Designing a nanobody against a DUF5655 protein

The target was a DUF5655 domain-containing protein from Eubacteriales, and the sequence used may be just one domain of it.

Target sequence: MDETQTLALLAFFDGRPEEAALARALLGGILLALPETQVQVQKTQITLKHRHVFAALSLPRRSRDRKDHKLTLTLGLAHRLDSPRVDIATEPYPGRWTHHLLVSTPEDLDGQLLAWLQEAYAFAQSKR

Starting binder, a nanobody (VHH) of 112 residues: EVQLVESGGGLVQAGGSLRLSCVASGITVSTSGLAWYRQPPGNERDWVATIQDSFINYADSVKGRFTVSRDNAKNTLYLQMNSLEPEDTATYYCWDYRNEIWGQGTLVTVSS

Predicted starting complex, target first:
């Protein structure tokens, strides 16, 4: 990430240093694994793009998860994941599944999560 | 104190094979996010491969020719390079993402 993106990330998490540190660690690991990823800091989420958005980081919806300094990782696939790690799964369009996962530590970015992110990355590239 | 030491570079004929080693201290290779990079003479450092936990990814230019592996007992990361081409000539570095530490590099020269 360049300095402008880093400053935007810190501003996104103003007053939330634990969440900022976690987001920086997760984005660093994702960019290491998937170096062509484009990061964009928006008002309510940080998007990860490969031609199209394949994942995003945001603050969790539930108060308990925010108090625990968790983040929501959202990823899009052509199929539903069957895993207890998935907090919420929705199908906003036929054949396009949105998954929300809660992440608490940099170590949550493990081989399984990276494999799902790689699949989402490839799915996004294949979209029109 | 984190240290990464690359070795195994040398001169090899096109079509040949070479295995690079990255011996780590101060981190555990099996649980670390590690990468191989290379810097061709007079050029920028290019990403080659990443390994983290069970996840492995390769640059398109090396897919099918290069393989990353680990020996946990020796705390060592390997890069097996097959079907080498002159374009693979570079100094090869291992990199630890968490500590942002590079090794010293090992030079690979592929002659035609």
């Amino acid at each position: 990430m360049d300095e402008t993106q880093t400053l935007a990330l810190l501003a996104f998490f103003d007053g939330r240093p634990e969440e900022a540190a976690l987001a920086r660690a997760l984005l660093g690991g994702i960019l290491l694994a998937l170096p062509e990823t484009q990061v964009q800091v928006q008002k309510t989420q940080i998007t990860l793009k490969h031609r199209h958005v394949f994942a995003a980081l945001s603050l969790p919806r539930r108060s308990r998860d925010r108090k625990d300094h968790k983040l929501t990782l959202t990823l899009g696939l052509a199929h539903r994941l069957d895993s207890p790690r998935v907090d919420i799964a929705t199908e906003p369009y036929p054949g396009r599944w949105t998954h929300h996962l809660l992440v608490s530590t940099p170590e949550d970015l493990d081989g399984q999560l990276l494999a799902w992110l790689q699949e989402a990355y490839a799915f996004a590239q294949s979209k029109r | 104190e984190v240290q990464l030491v690359e070795s195994g570079g040398g001169l090899v004929q096109a079509g040949g094979s070479l295995r690079l080693s990255c011996v780590a201290s101060g981190i555990t290779v099996s649980t670390s996010g590690l990468a191989w990079y290379r810097q061709p003479p007079g050029n920028e450092r290019d990403w080659v491969a990443t390994i983290q936990d069970s996840f492995i990814n390769y640059a398109d230019s090396v897919k099918g020719r290069f393989t990353v592996s680990r020996d946990n007992a020796k705390n060592t990361l390997y890069l097996q390079m097959n079907s080498l081409e002159p374009e693979d000539t570079a100094t090869y570095y291992c990199w630890d993402y968490r500590n942002e530490i590079w090794g010293q590099g090992t030079l690979v020269t592929v002659s035609s």

The site combined the target's helical residues Gly29, Leu32, Ala33, Gly111, Leu114, Ala115 and Gln118 with its loop residues Leu34, Pro35, Leu109 and Asp110. Numbering runs sequentially along each chain and follows no antibody scheme. All structures and binding outcomes here were computed, and none was measured.

In the starting model, the binder's CDR2 met the target through Thr50, Gln52, Asp53, Phe55 and Asn57. Its framework Trp47 rested against target Pro35. From CDR3, Trp95 and Tyr97 lay against target Leu32, and Arg98 formed a salt bridge with target Glu107. In each round, a script swapped binder residues in the current lead, and the variant was compared with that lead.

Round 1. G33D, in CDR1, was predicted to bind worse than the starting design. Binder Gly33 had only grazed target Leu32, and with aspartate there the model could not place the binder reliably. Added bulk and a charge beside a nonpolar leucine were plausible causes.

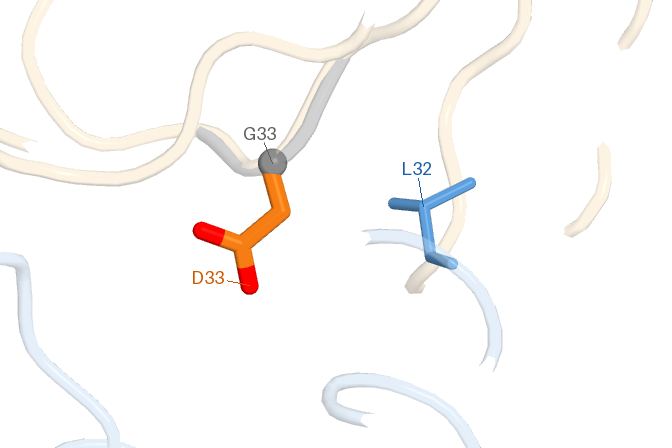
G33D near target Leu32, with the variant laid onto the earlier pose, the old side chain in gray, the new one in orange and the target in blue. The close-ups each come from a single predicted structure, whose polar contacts are dashed; the text goes by what most predictions agree on, which may be fewer bonds.

Round 2. S54V with Y97I ranked lower. Binder Ser54, in CDR2, had brushed target Gly111 and Gln112. Binder Tyr97 had hydrogen-bonded to the backbone of target Ala25 and Gly29 while leaning on Gly28, Gly29 and Leu32. Both replacements were nonpolar and branched close to the backbone, but no dependable complex emerged, and their effects could not be separated.

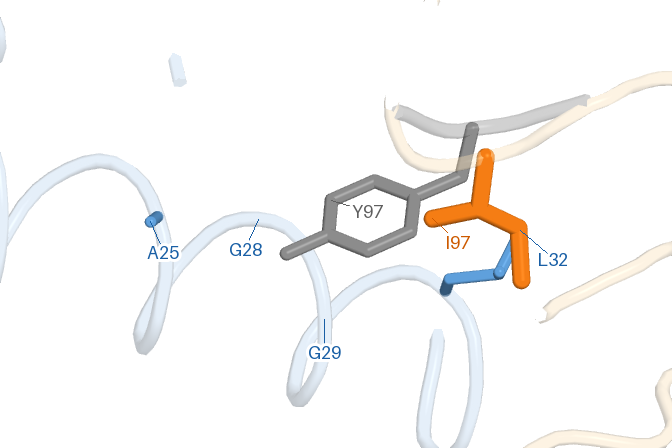
Y97I overlaid on the earlier pose, with target Ala25, Gly28, Gly29 and Leu32.

Round 3. N57S with Y97I also scored below the current lead. The amide of binder Asn57, in CDR2, had hydrogen-bonded to target Gln118 and the backbone of Ala33. A shorter serine might not span that gap, but the binder's position was uncertain and Tyr97 had changed too, so neither swap could be singled out.

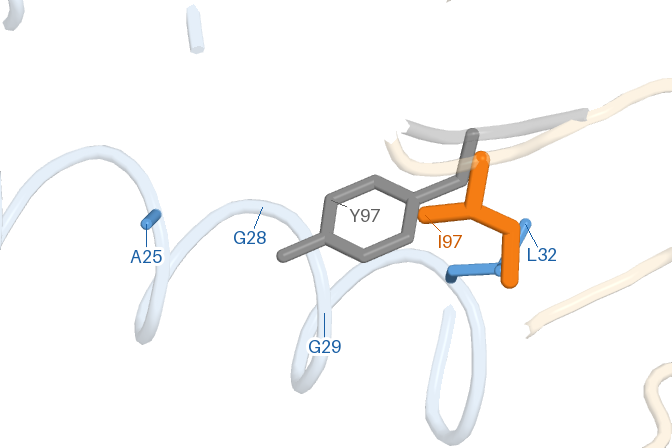
Y97I superimposed on the earlier pose beside target Ala25, Gly28, Gly29 and Leu32.

Round 4. With I56T, in CDR2, predicted affinity rose, and the variant became the current lead. Threonine kept isoleucine's branching in a smaller, more polar form. Neither residue touched the target consistently, so the contacts did not explain the gain.

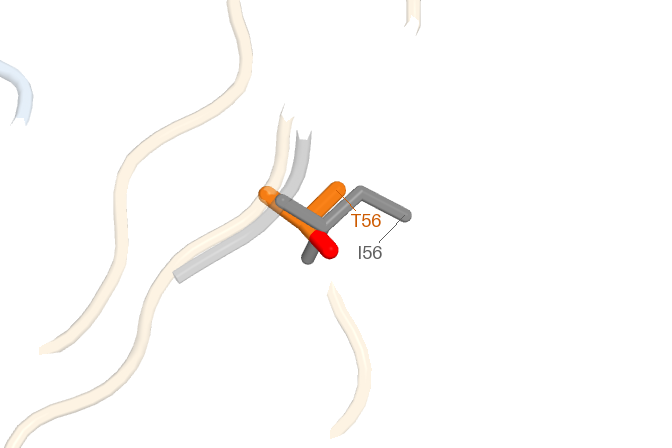
I56T, with no target residue near enough to be drawn.

Round 5. D53R was strongly disfavored by the calculation. Binder Asp53 had sat against target Gly111 and hydrogen-bonded to its backbone, whereas the arginine variant had no trustworthy placement. Nearby target Glu107 and Asp110 might have seemed to invite a positive charge. However, a short carboxylate can accept a hydrogen bond from a backbone NH and arginine's side chain cannot, which may have mattered more.

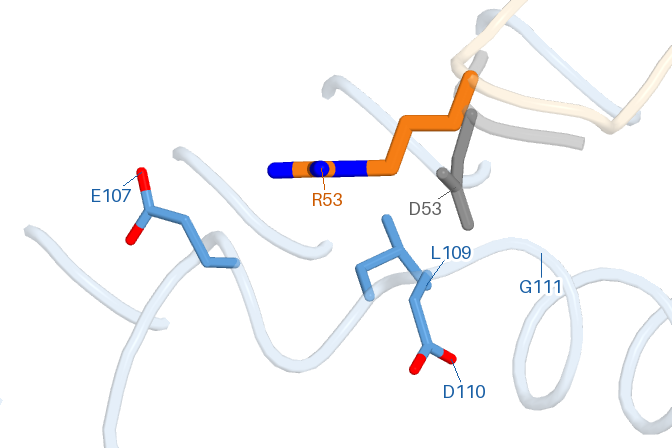
D53R with target Glu107, Leu109, Asp110 and Gly111.

Round 6. The pair G33S and S54D ranked below the current lead. The original residues had made only light contact, binder Gly33 with target Leu32 and binder Ser54 with target Gly111 and Gln112. Adding a small polar side chain at one position and a charge at the other left the binding geometry unresolved, and either could have been responsible.

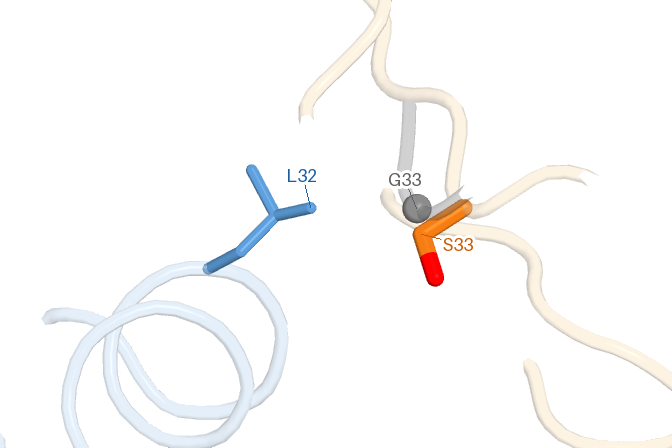
G33S beside target Leu32.

Round 7. N57S and Y97I, now tried on the lead carrying Thr56, were predicted to bind far worse. In that lead, binder Asn57 still linked target Ala33 and Gln118, while binder Tyr97 hydrogen-bonded to the backbone of target Ala25 and covered Gly28, Gly29 and Leu32. As in round 3, the pair gave no reliable complex from which to judge either swap.

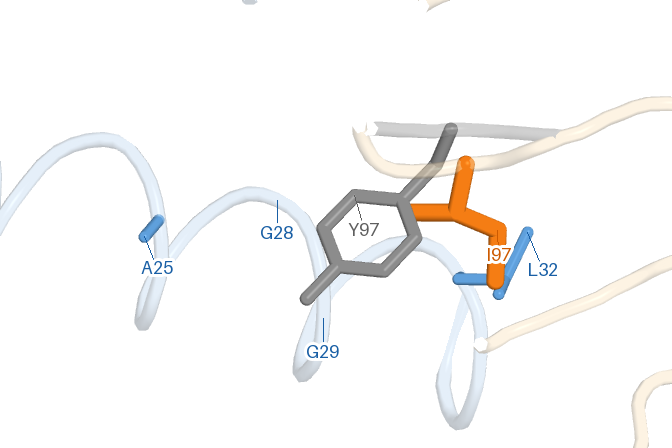
Y97I laid onto the earlier pose, showing target Ala25, Gly28, Gly29 and Leu32.

Round 8. S32A with Y97G scored above the current lead and replaced it. Binder position 32, in CDR1, had no lasting target contact as serine or alanine. Gly97 gave up the tyrosine's packing and its hydrogen bond to target Ala25, keeping just a faint touch on target Leu32. The tyrosine was thus dispensable in this combination, but lost contacts did not explain a gain, and neither swap could take the credit alone.

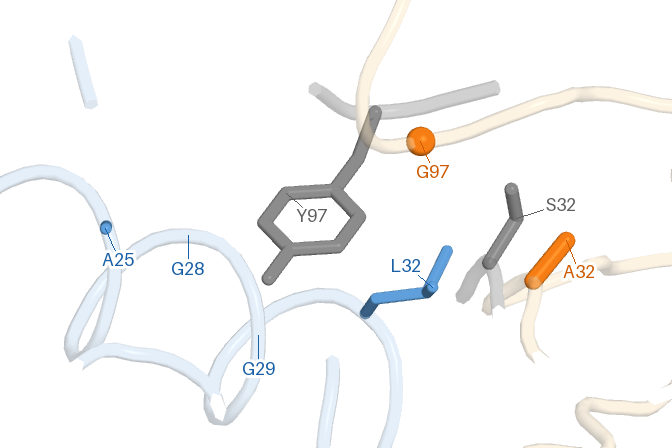
Y97G and S32A, with target Ala25, Gly28, Gly29 and Leu32.

Round 9. Predicted affinity fell sharply with G33A. Binder Ala33 skimmed target Leu32 much as glycine had, so the contacts offered no explanation. Since a mere methyl group was so costly, the position may have needed glycine's lack of bulk or its freedom of backbone shape.

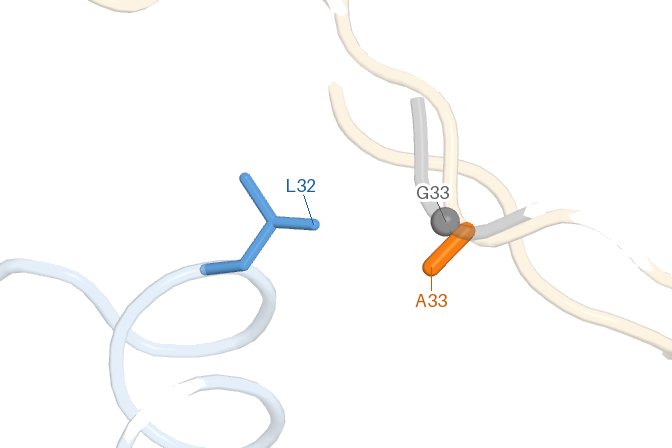
G33A next to target Leu32.

Round 10. F55Y ranked far lower. Binder Phe55 had nestled against target Ala33, Leu114 and Gln118. Tyrosine kept these neighbors and added a hydrogen bond to the Ala33 backbone. Its hydroxyl may have crowded a snug, largely nonpolar spot, or cost more to strip of water than the new bond repaid.

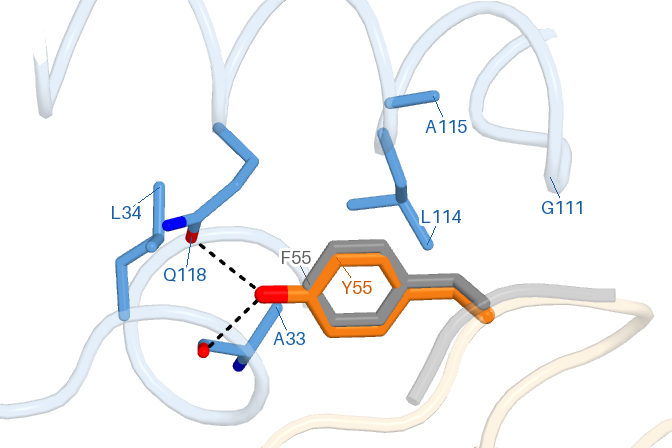
F55Y among target Ala33, Leu34, Gly111, Leu114, Ala115 and Gln118.

Round 11. The calculation heavily disfavored S54K. Binder Ser54 had lightly met target Gly111 and Gln112, while lysine found no persistent partner. So small a change in contacts hardly explained the drop, though a long, charged side chain might have disturbed the turn between binder Asp53 and Phe55.

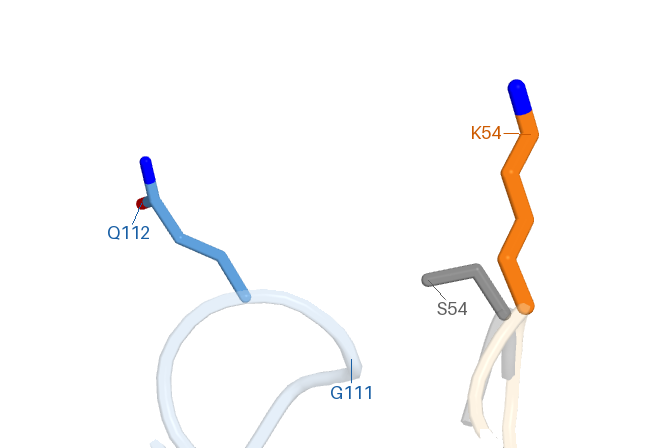
S54K near target Gly111 and Gln112.

Round 12. F55L was predicted to bind much worse. With leucine replacing the ring that had lain against target Ala33, Leu114 and Gln118, the model found no convincing arrangement. Leucine is hydrophobic too, but smaller and not flat. Together with round 10, this suggested that the spot needed phenylalanine's particular shape as well as its nonpolar character.

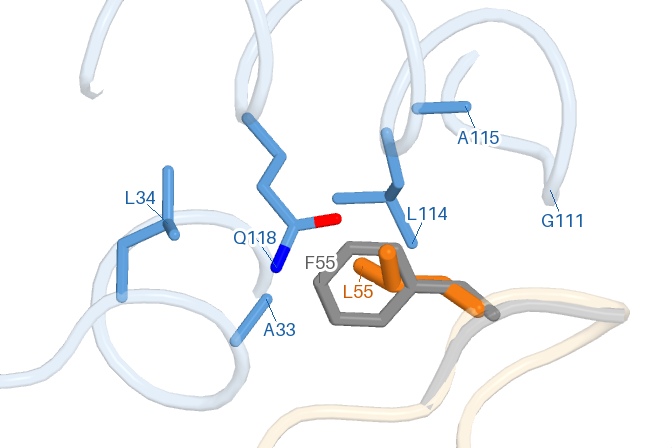
F55L overlaid on the earlier pose, with target Ala33, Leu34, Gly111, Leu114, Ala115 and Gln118.

Round 13. Q52L was favored by the calculation and became the current lead. Binder Gln52 had hydrogen-bonded to the backbone of target Leu109 and touched Leu114. Leucine surrendered that bond, stayed against target Leu114 and also reached Gly29. A helical glycine leaves an open patch that a nonpolar side chain can cover, which probably suited this surface better than a polar amide.

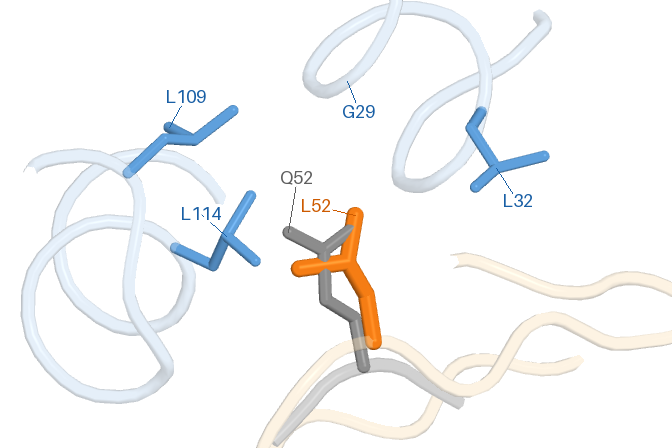
Q52L with target Gly29, Leu32, Leu109 and Leu114.

Round 14. F55Y, repeated on the lead carrying Leu52, scored far below it. Binder Phe55 had by then also been touching target Ala115. Tyrosine again bonded to the target's Ala33 backbone, but the Ala115 contact disappeared, as did the hydrogen bond from binder Asn57 to target Gln118. The hydroxyl seemed to upset the local fit.

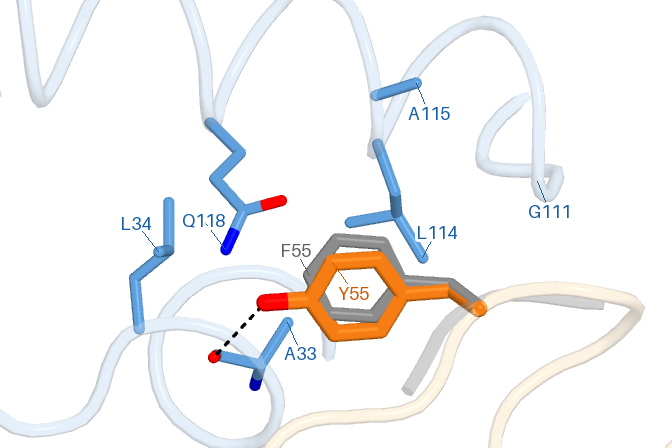
F55Y surrounded by target Ala33, Leu34, Gly111, Leu114, Ala115 and Gln118.

Round 15. N57W brought a large fall in predicted affinity. The binder shifted, and in place of asparagine's links to target Ala33 and Gln118, tryptophan lay against target Gly29, Leu109 and Leu114 and hydrogen-bonded to the Leu109 backbone. Binder Tyr37 gained hydrogen bonds to the backbone of target Leu32 and Ala33, and binder Trp47 moved from target Pro35 to Ala33. Binder Thr50 lost its bond to target Leu32 and its contact with Ala33. The bulky ring apparently could not stand in for the amide, and the new contacts did not compensate.

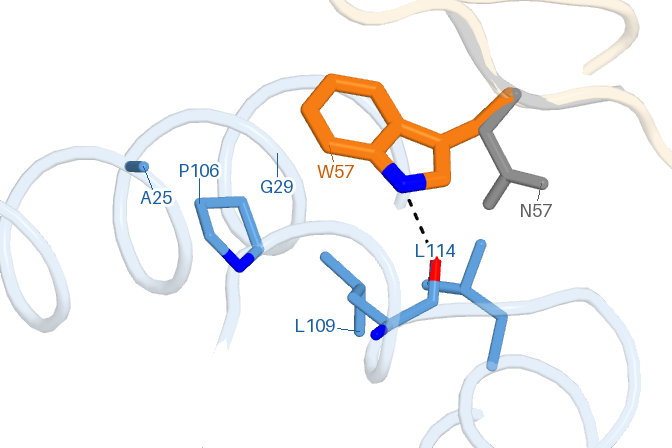
N57W with the old binder laid onto the new pose, showing target Ala25, Gly29, Pro106, Leu109 and Leu114.

Round 16. L52I ranked about level with the current lead, which was kept. Isoleucine retained the contacts with target Gly29 and Leu114 and added Leu32. Binder Arg98 regained a salt bridge with target Glu107, while binder Asn57 lost its hydrogen bond to target Gln118. The patch seemed to accept either aliphatic shape.

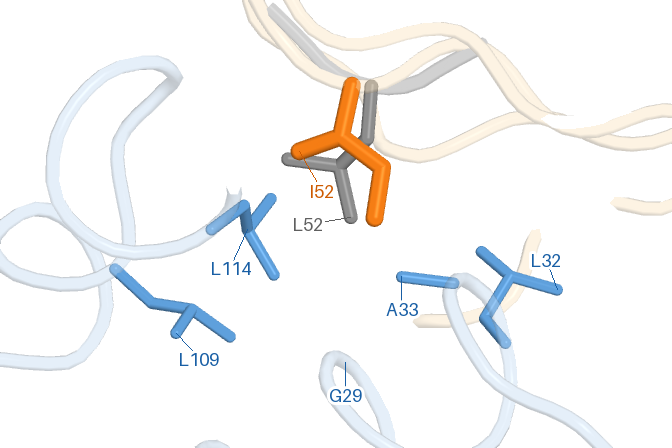
L52I with target Gly29, Leu32, Ala33, Leu109 and Leu114.

Round 17. N57L was predicted to bind far worse, and the binder could not be positioned with any certainty. Leucine is close to asparagine in size, but its side chain cannot hydrogen-bond to target Gln118 or the Ala33 backbone. This suggested that the amide's polarity mattered, beyond simply fitting the space.

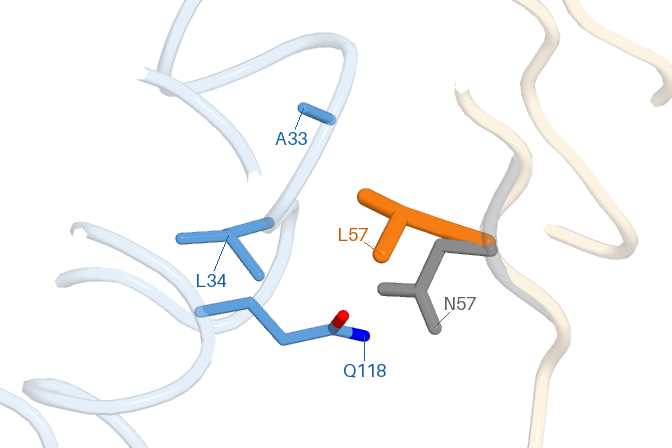
N57L superimposed on the earlier pose, with target Ala33, Leu34 and Gln118.

Round 18. G33E scored far below the current lead. Binder Gly33's slight touch on target Leu32 gave way to an unsettled complex. Charge may have contributed, but neutral alanine had also been costly, so intolerance of a side chain was the simpler inference.

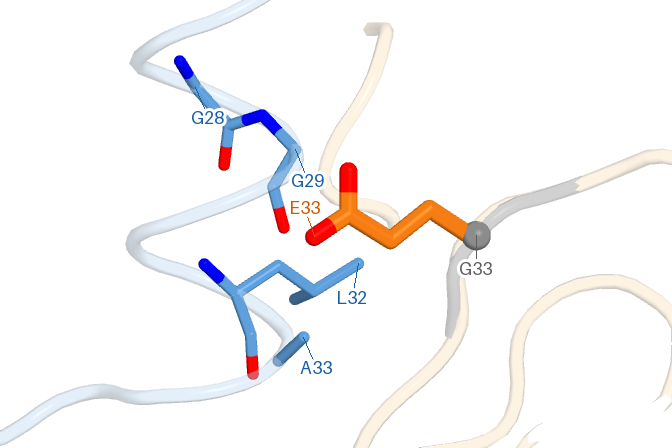
G33E laid onto the earlier pose near target Gly28, Gly29, Leu32 and Ala33.

Round 19. L52Y with D53T ranked much lower. Binder Tyr52 extended leucine's contacts with target Gly29 and Leu114 to include Leu32 and Leu109. Binder Asp53 had rested against target Asp110 and Gly111 and bonded to the Gly111 backbone, whereas threonine only brushed Gly111 and Leu114. Losing that bond would fit round 5, but an oversized ring could also have been responsible.

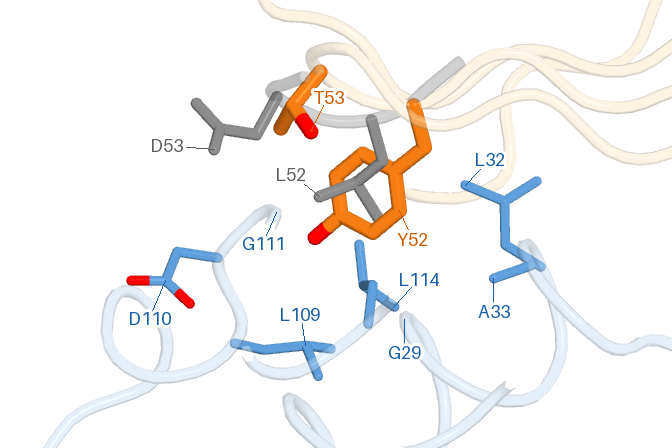
L52Y and D53T with target Gly29, Leu32, Ala33, Leu109, Asp110, Gly111 and Leu114.

The best design overall came from round 13 and carried S32A, Q52L, I56T and Y97G. It was predicted to bind far better than the start, although confidence in its modelled interface was only moderate.

Final sequence: EVQLVESGGGLVQAGGSLRLSCVASGITVSTAGLAWYRQPPGNERDWVATILDSFTNYADSVKGRFTVSRDNAKNTLYLQMNSLEPEDTATYYCWDGRNEIWGQGTLVTVSS

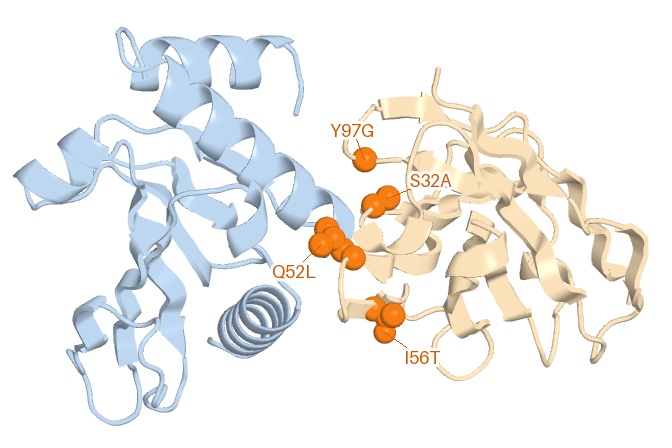
The final complex, with the target in pale blue, the binder in pale orange and side chains that differ from the start as orange spheres.

Against this target, the predictions favored an interface carried mainly by CDR2, combining close nonpolar packing with hydrogen bonds to the target's backbone. Binder position 52 suited leucine or isoleucine over target Gly29 and Leu114, and position 55 suited phenylalanine against target Ala33, Leu114, Ala115 and Gln118. Binder Asp53 supplied a short acceptor for the target's Gly111 backbone, and binder Asn57 an amide bridging target Ala33 and Gln118. Binder Trp47, against target Pro35, and Thr50, bonded to the backbone of target Leu32, completed the interface but were never varied. Thr56 was also favored, as were Ala32 and Gly97 as a pair, for reasons the contacts did not reveal.

The predictions argued against every replacement tried for binder Gly33, against arginine at 53 and lysine at 54, against tyrosine or leucine at 55, and against tryptophan or leucine at 57. An added hydrogen bond or broader contact was no guarantee of a higher rank, particularly when the existing fit around CDR2 was disturbed.